The target was PilZ from Ferrimonas, a pilus assembly protein, or possibly one domain of it.

Target sequence: MTTSLTHHYASLTELRLAYMAFLKGGGLFVPSEQPNRLGDRVELKVTLPGDAEPQRIIGPVVWLNPQADNQRPMGVGVAFAEGDQALRSRIERLLADTLGSGQLTWTL

Starting binder, an 84-residue miniprotein: MKKIIKILKGLSEKDVKYLEQFKQNLKYFLKYVKDSSDDILKRKEEEAKELEKRYKGSKKAVKYLEKVMKDFKKEFKELKKKKQ

The site combined a largely hydrophobic strand (target Val62, Trp63 and Leu64) with neighbouring loops and the tail ending at Leu108. The binder met it with its second and third helices and the loop between them. All structures and binding effects here were model predictions, so experiments might show something different. Mutated residues always belong to the binder, and their contact partners to the target.

## Step 1: K34H+I40R

Lys34 lay against target Lys24 and made a backbone-to-backbone hydrogen bond with Phe22, while Ile40 touched Leu108. Bottom line on K34H+I40R: poorer predicted binding. The binder could not be placed reliably. A charge beside the nonpolar Leu108 may have been costly, though neither mutation was tested alone.

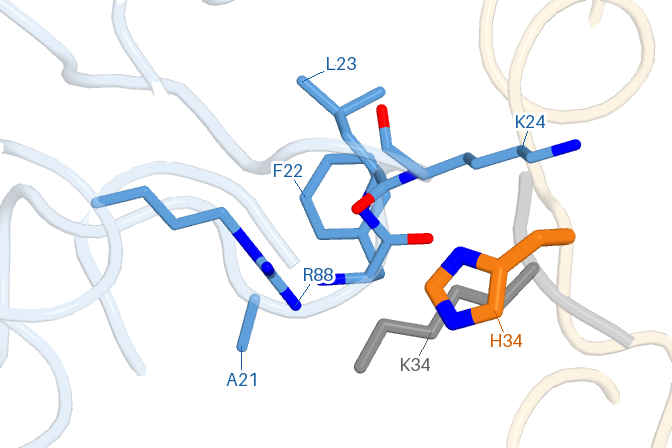
K34H near target Phe22 and Lys24, with the old side chain gray, the new one orange and target residues blue. In every panel, a dashed line is a polar contact in that particular model; some don't hold up in repeat predictions, and the text doesn't count them.

## Step 2: Y18N+Q21V+N25Y+K44Y

Tyr18 touched target Pro66 and Gln67, Gln21 touched Leu64 and Pro66, and Lys44 reached Leu108. Asn25 rested on Trp63 and hydrogen-bonded to the Leu64 backbone. With these mutations, the binder was expected to bind less tightly. Its position was uncertain, perhaps because three contacting residues along one helix changed together.

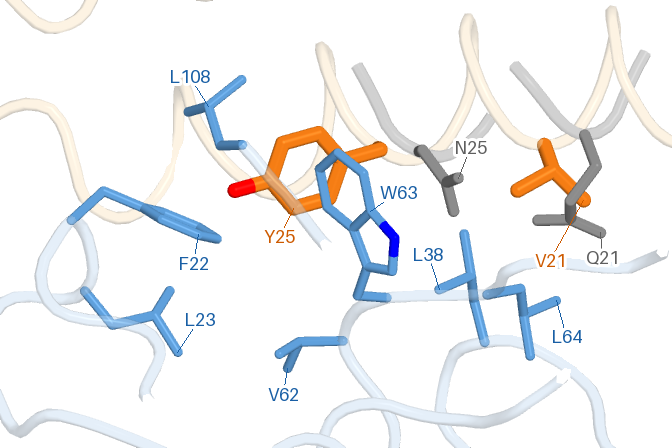
N25Y and Q21V near target Trp63 and Leu64.

## Step 3: V33I+E47K

Val33 grazed target Phe22 and Lys24, and Glu47 grazed Arg72 and Thr107. The V33I+E47K change seemed to do little to predicted binding, and was dropped. Both new side chains stayed marginal, with Lys47 just reaching Asp69. Elsewhere, binder Phe29 gained Trp63 and Arg43 gained Leu104, while Lys44 lost Leu108.

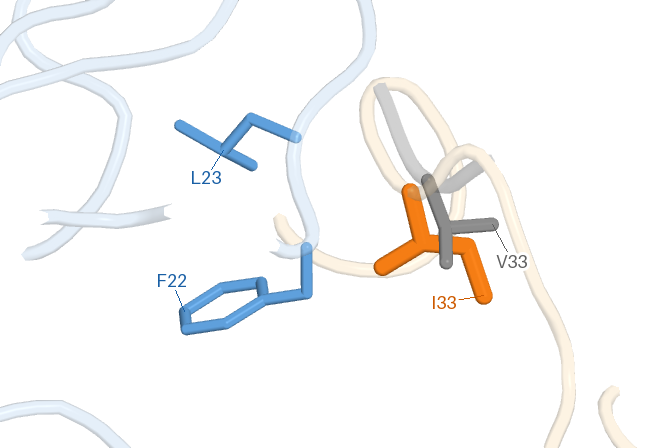
V33I beside target Phe22 and Leu23.

## Step 4: N25T+F29M+Y32W+K34R

Asn25 held target Trp63 and Leu64, Phe29 touched Phe22, and Tyr32 covered Val62. Tyr32 and Lys34 made backbone hydrogen bonds to Lys24 and Phe22, respectively. Bottom line: predicted binding was about the same, so the working design stood.

Both backbone bonds survived, Trp32 spread onto Pro60 and Ala79, and Met29 shifted to Trp63. However, Thr25 lost the Leu64 bond, and Arg34 approached the like-charged target Arg88. Gains and losses may have cancelled.

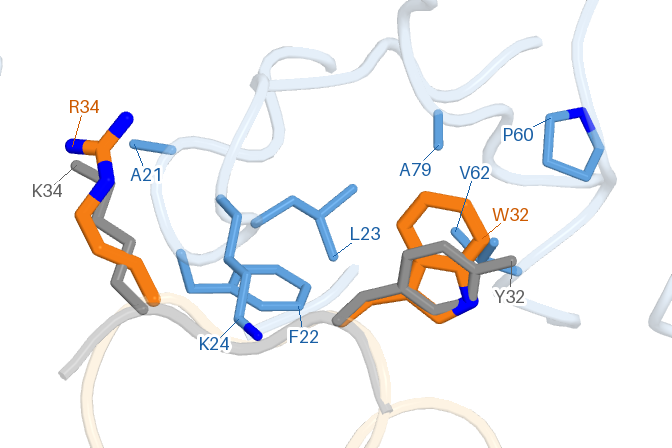
Y32W and K34R with target Phe22, Lys24, Pro60 and Val62.

## Step 5: I40A+R54Y

Ile40 touched target Leu108, and Arg54 formed a salt bridge with Asp69. With I40A+R54Y, weaker binding was expected. No dependable arrangement emerged. Alanine offers less nonpolar surface and tyrosine lacks the positive charge, so either could have been responsible.

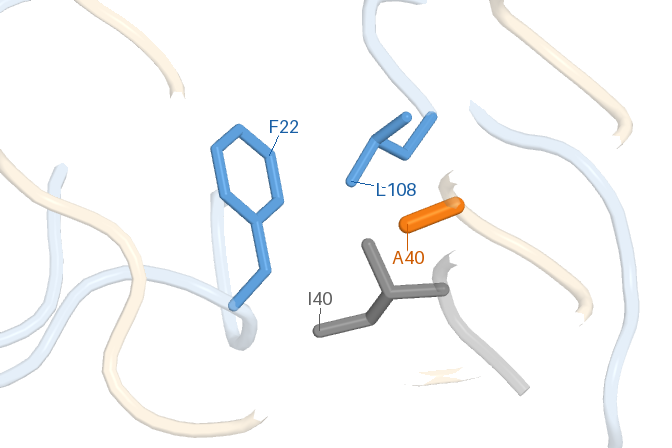
I40A near target Phe22 and Leu108.

## Step 6: F29R+K34L

Phe29 and Lys34 both engaged target Phe22, and Lys34 also touched Lys24. This change seemed to hurt predicted binding, and left the binder's placement unclear. Arginine was plausibly a poor substitute for an aromatic ring against a hydrophobic patch.

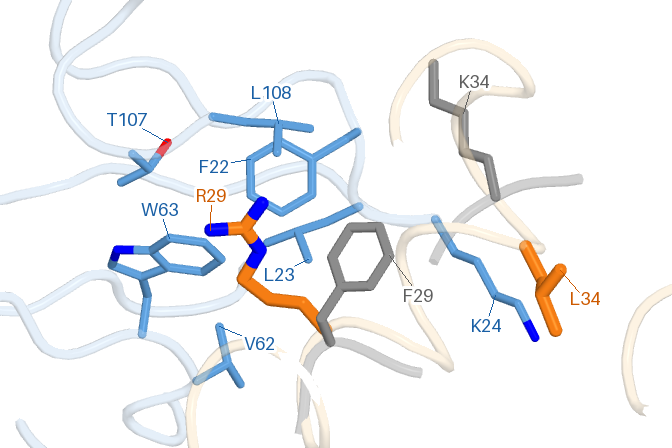
K34L and F29R, overlaid on the earlier pose, near target Phe22 and Trp63.

## Step 7: D35L

Asp35, in the binder's loop, had no lasting target contact. Bottom line on D35L: predicted binding was essentially unaffected, although the binder's position was doubtful. The mutation was set aside.

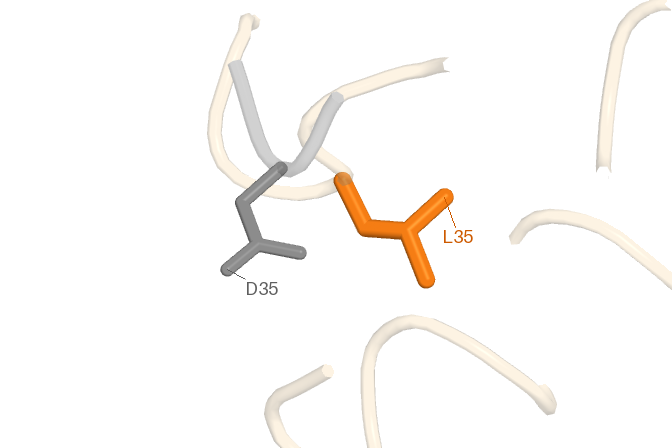
D35L overlaid on the earlier pose, with no target residue close enough to draw.

## Step 8: Q24L+F29R+K34L+Y55I

Gln24 brushed target Leu38, Phe29 and Lys34 engaged Phe22, and Tyr55 had no regular partner. With these mutations, the binder was expected to bind less tightly. Its placement was unresolved, as in step 6, making the shared F29R+K34L pair the likely cause.

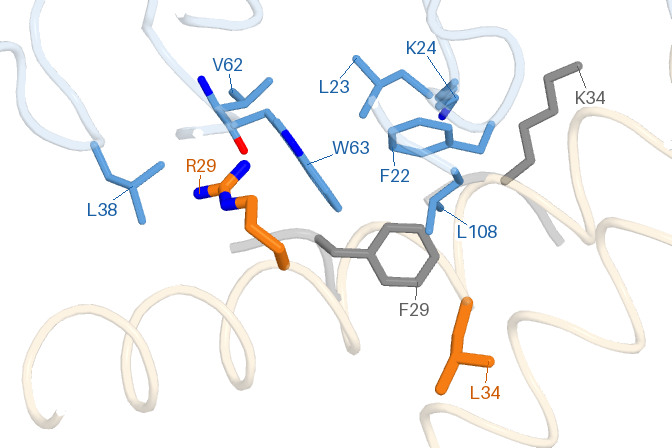
F29R and K34L near target Phe22, Lys24 and Trp63.

## Step 9: Y28F+F29I+V33P+K34D

Tyr28 covered target Leu38, Gly39 and Val62, while Phe29, Lys34 and, faintly, Val33 met Phe22. The change seemed to weaken predicted binding. No trustworthy complex resulted. Proline restricts the backbone and might have distorted the hydrogen-bonding loop, but the effects could not be separated.

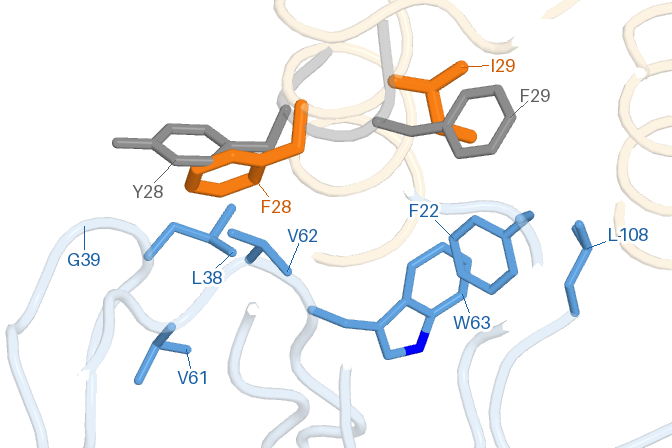
Y28F and F29I, overlaid on the earlier pose, near target Phe22, Leu38 and Val62.

## Step 10: D15E+Y18E+Y32L+I40E

Asp15 had no stable partner. Tyr18 touched target Pro66 and Gln67, Tyr32 engaged Val62 and Lys24, and Ile40 touched Leu108. Bottom line: poorer predicted binding, with an uncertain fit. Losing two aromatic rings and placing glutamates against nonpolar surface probably suited the site badly.

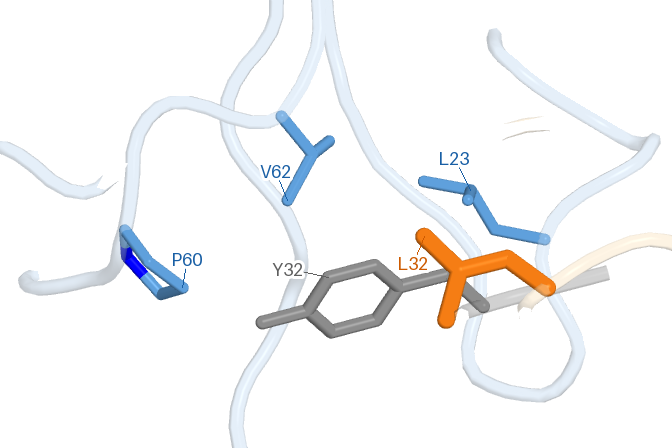
Y32L near target Leu23, Pro60 and Val62.

## Step 11: V33P+K34D+R43N+R54K

Val33 and Lys34 bordered target Phe22 and Lys24, Arg43 touched Gly102 and Leu108, and Arg54 paired with Asp69. With these mutations, looser binding was expected. The new contacts could not be read reliably. Recurrence of V33P+K34D from step 9 cast suspicion on that pair.

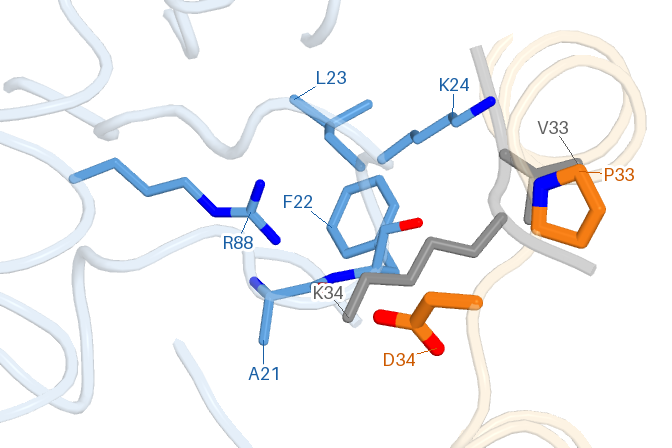
K34D and V33P near target Phe22 and Lys24.

## Step 12: K14R+R43I

Lys14 skimmed target Gln67, and Arg43 lay on Gly102 and Leu108. The K14R+R43I change seemed to hurt predicted binding. With no secure placement, there were no contacts to explain why.

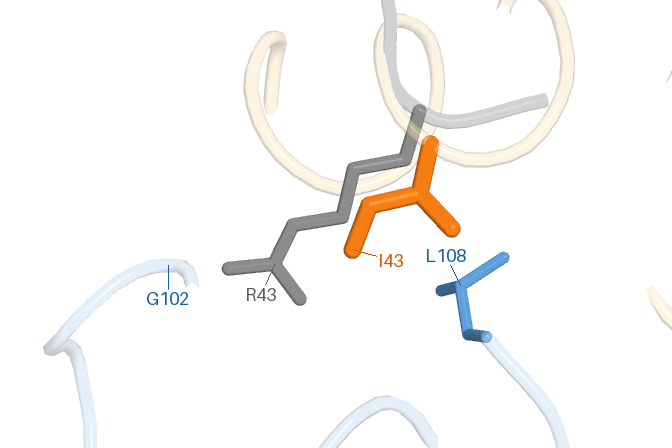
R43I, overlaid on the earlier pose, near target Gly102 and Leu108.

## Step 13: Q21M+R43D

Gln21 rested on target Leu64 and Pro66, and Arg43 on Gly102 and Leu108. Bottom line on Q21M+R43D: poorer predicted binding, without a well-defined complex. Aspartate might have been repelled by the target's terminal carboxylate at Leu108, though Q21M could also have contributed.

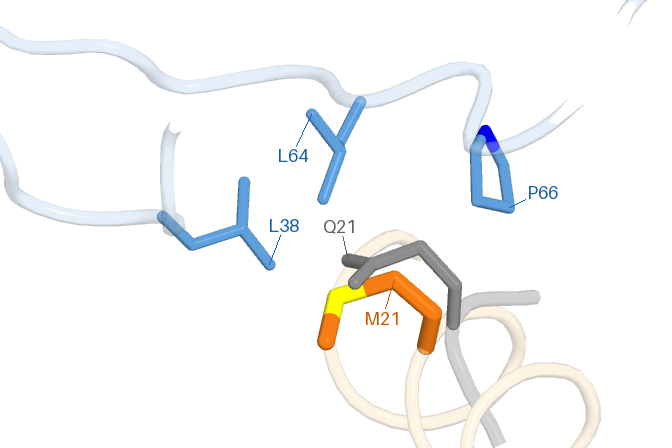
Q21M near target Leu64 and Pro66.

## Step 14: F29Y

Phe29 sat against target Phe22. With F29Y, the binder was expected to bind about as tightly, and the mutation was not kept. The retained ring may explain the tolerance, but the binder's placement was unreliable.

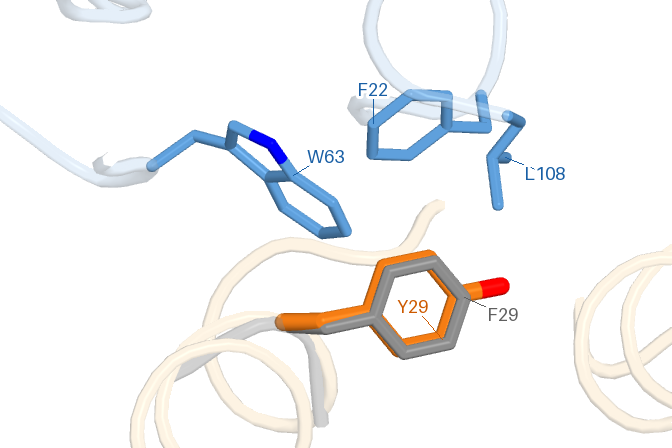
F29Y near target Phe22, Trp63 and Leu108.

## Step 15: K34N+D35L+R43A+E46R

Lys34 engaged target Phe22 and Lys24, and Arg43 touched Gly102 and Leu108. Asp35 and Glu46 had no consistent partners. This change seemed to help predicted binding greatly, and the variant became the working design.

Asn34 preserved the loop contacts, Leu35 still had no partner, Ala43 kept Leu108, and Arg46 brushed Leu104. Binder Leu26 gained Trp63 and Phe29 gained Val62 and Trp63, while Lys44 lost Leu108. The smaller residue at 43 may have let the helices settle onto the hydrophobic strand. No mutation could be credited individually, and D35L alone had made little difference.

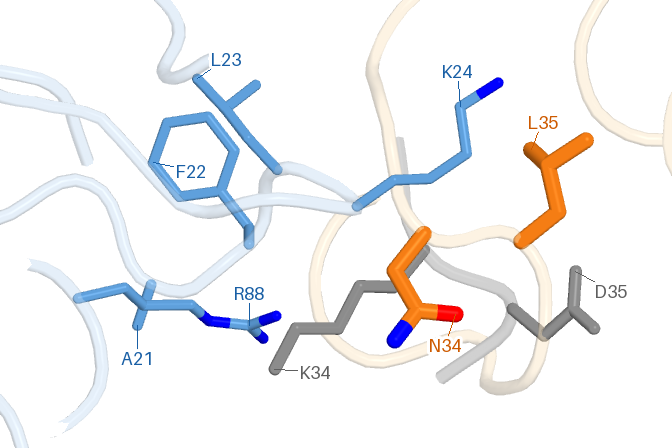
K34N and D35L near target Phe22 and Lys24.

## Step 16: E47N

In the new working design, Glu47 formed a salt bridge with target Arg72. Bottom line on E47N: improved predicted binding, and the mutation was carried forward.

Asn47 hydrogen-bonded to Arg72 and touched Leu108. Binder Leu26 also reached Leu108, and Phe29 traded Val62 for Met20 and Leu23, while Lys31 and Asn34 lost contacts with target Lys24. A shorter, neutral side chain probably accommodated the target's acidic chain end while still holding Arg72.

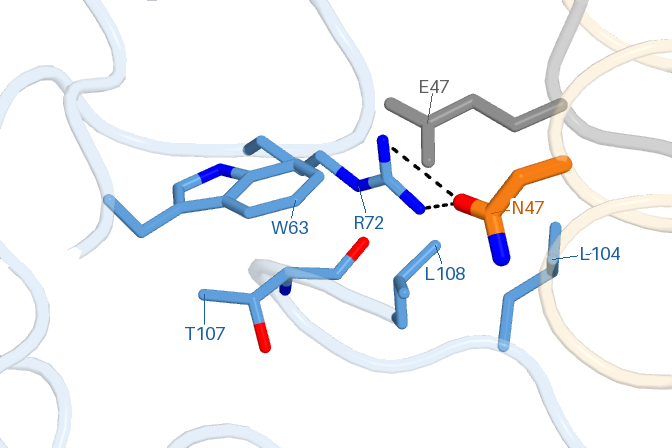
E47N among target Arg72, Leu104 and Leu108.

## Step 17: V33I

Val33 lightly touched target Phe22, Leu23 and Lys24. With V33I, the binder was expected to bind far less tightly, so valine stayed.

Ile33 made the same faint contacts. Elsewhere, binder Leu26 and Phe29 lost Leu108 and Asp39 lost Phe22, while Lys44 gained Trp63 and Thr107, and Glu50 paired with Arg72. The extra bulk may have disturbed a fit that had developed since step 3, when V33I was tolerated alongside E47K.

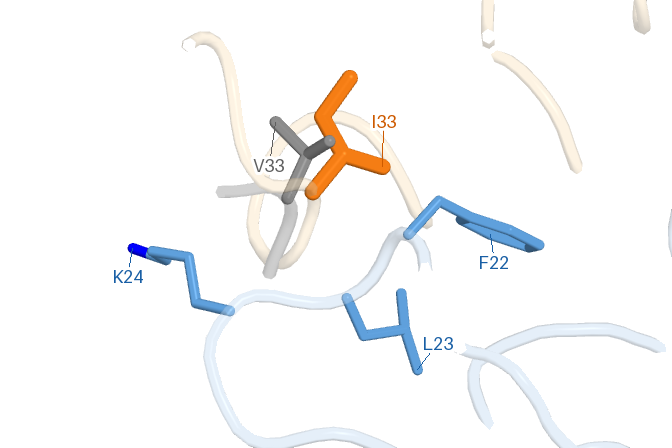
V33I beside target Phe22, Leu23 and Lys24.

## Step 18: Y28R

Tyr28 covered target Leu38, Gly39 and Val62. The Y28R change seemed to hurt predicted binding, and was discarded. Arg28 kept Leu38 and Val62 but missed Gly39. Despite small gains elsewhere, binder Leu26 and Phe29 lost Leu108, and Phe29 also lost Met20. A flat ring likely suited this nonpolar patch better than a flexible, charged chain.

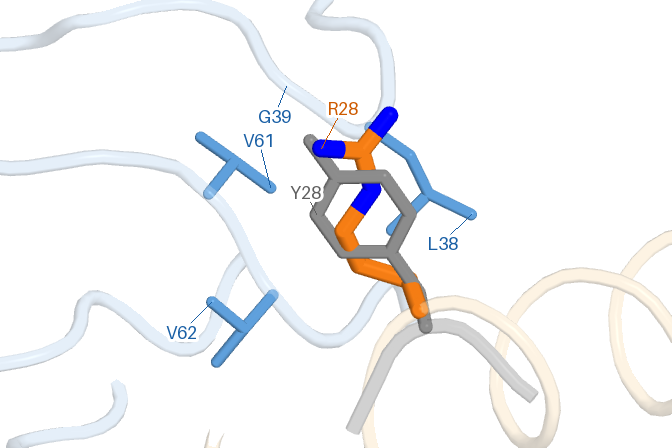
Y28R near target Leu38, Gly39 and Val62.

## Step 19: Y28F+E50F

Tyr28 lay on target Leu38, Gly39 and Val62, and Glu50 touched Leu104. Bottom line on Y28F+E50F: improved predicted binding, and both mutations were kept.

Phe28 retained the same partners, suggesting that the hydroxyl was dispensable. Phe50 covered Gln71 as well as Leu104. Binder Asn47 added a hydrogen bond to the Leu108 backbone, while Tyr32 lost Ala79. More nonpolar contact at 50 was a plausible reason, though neither mutation was isolated.

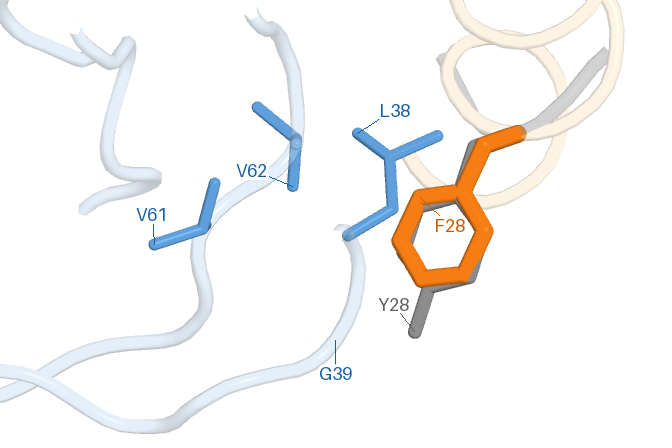
Y28F against target Leu38, Gly39 and Val62.

## What the predictions favored

The best design came from step 19 and carried Y28F+K34N+D35L+R43A+E46R+E47N+E50F. Its interface was modelled with confidence, and its predicted binding was far better than the starting binder's.

Final sequence: MKKIIKILKGLSEKDVKYLEQFKQNLKFFLKYVNLSSDDILKAKERNAKFLEKRYKGSKKAVKYLEKVMKDFKKEFKELKKKKQ

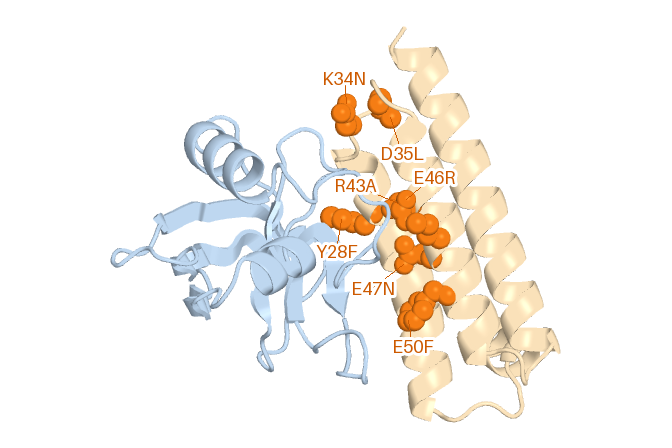
The final complex, with the target pale blue, the binder pale orange and mutated side chains as orange spheres.

The predictions favored a hydrophobic centre. Binder Phe22, Leu26 and Phe29 gathered on target Trp63, with Phe29 also reaching Met20, Phe22, Leu23 and Leu108. Aromatic rings at binder positions 28 and 32 covered target Val62, and binder Tyr18 and Gln21 rested on Pro66.

Polar contacts framed this centre. Binder Asn25 bonded to the target Leu64 backbone, and the backbones of binder residues 32 and 34 paired with target Lys24 and Phe22. On the third helix, the favored set was nonpolar Ile40 and small Ala43 against target Phe22, Arg46 at Gly102, neutral Asn47 between Arg72 and Leu108, aromatic Phe50 over Leu104, and positive Arg54 opposite Asp69.

The clearest things to avoid were arginine at binder position 28 and, in the refined interface, isoleucine at 33. Charges at 29 or 40, aspartate at 43 and the V33P+K34D pair also looked unfavorable, but appeared only alongside other mutations.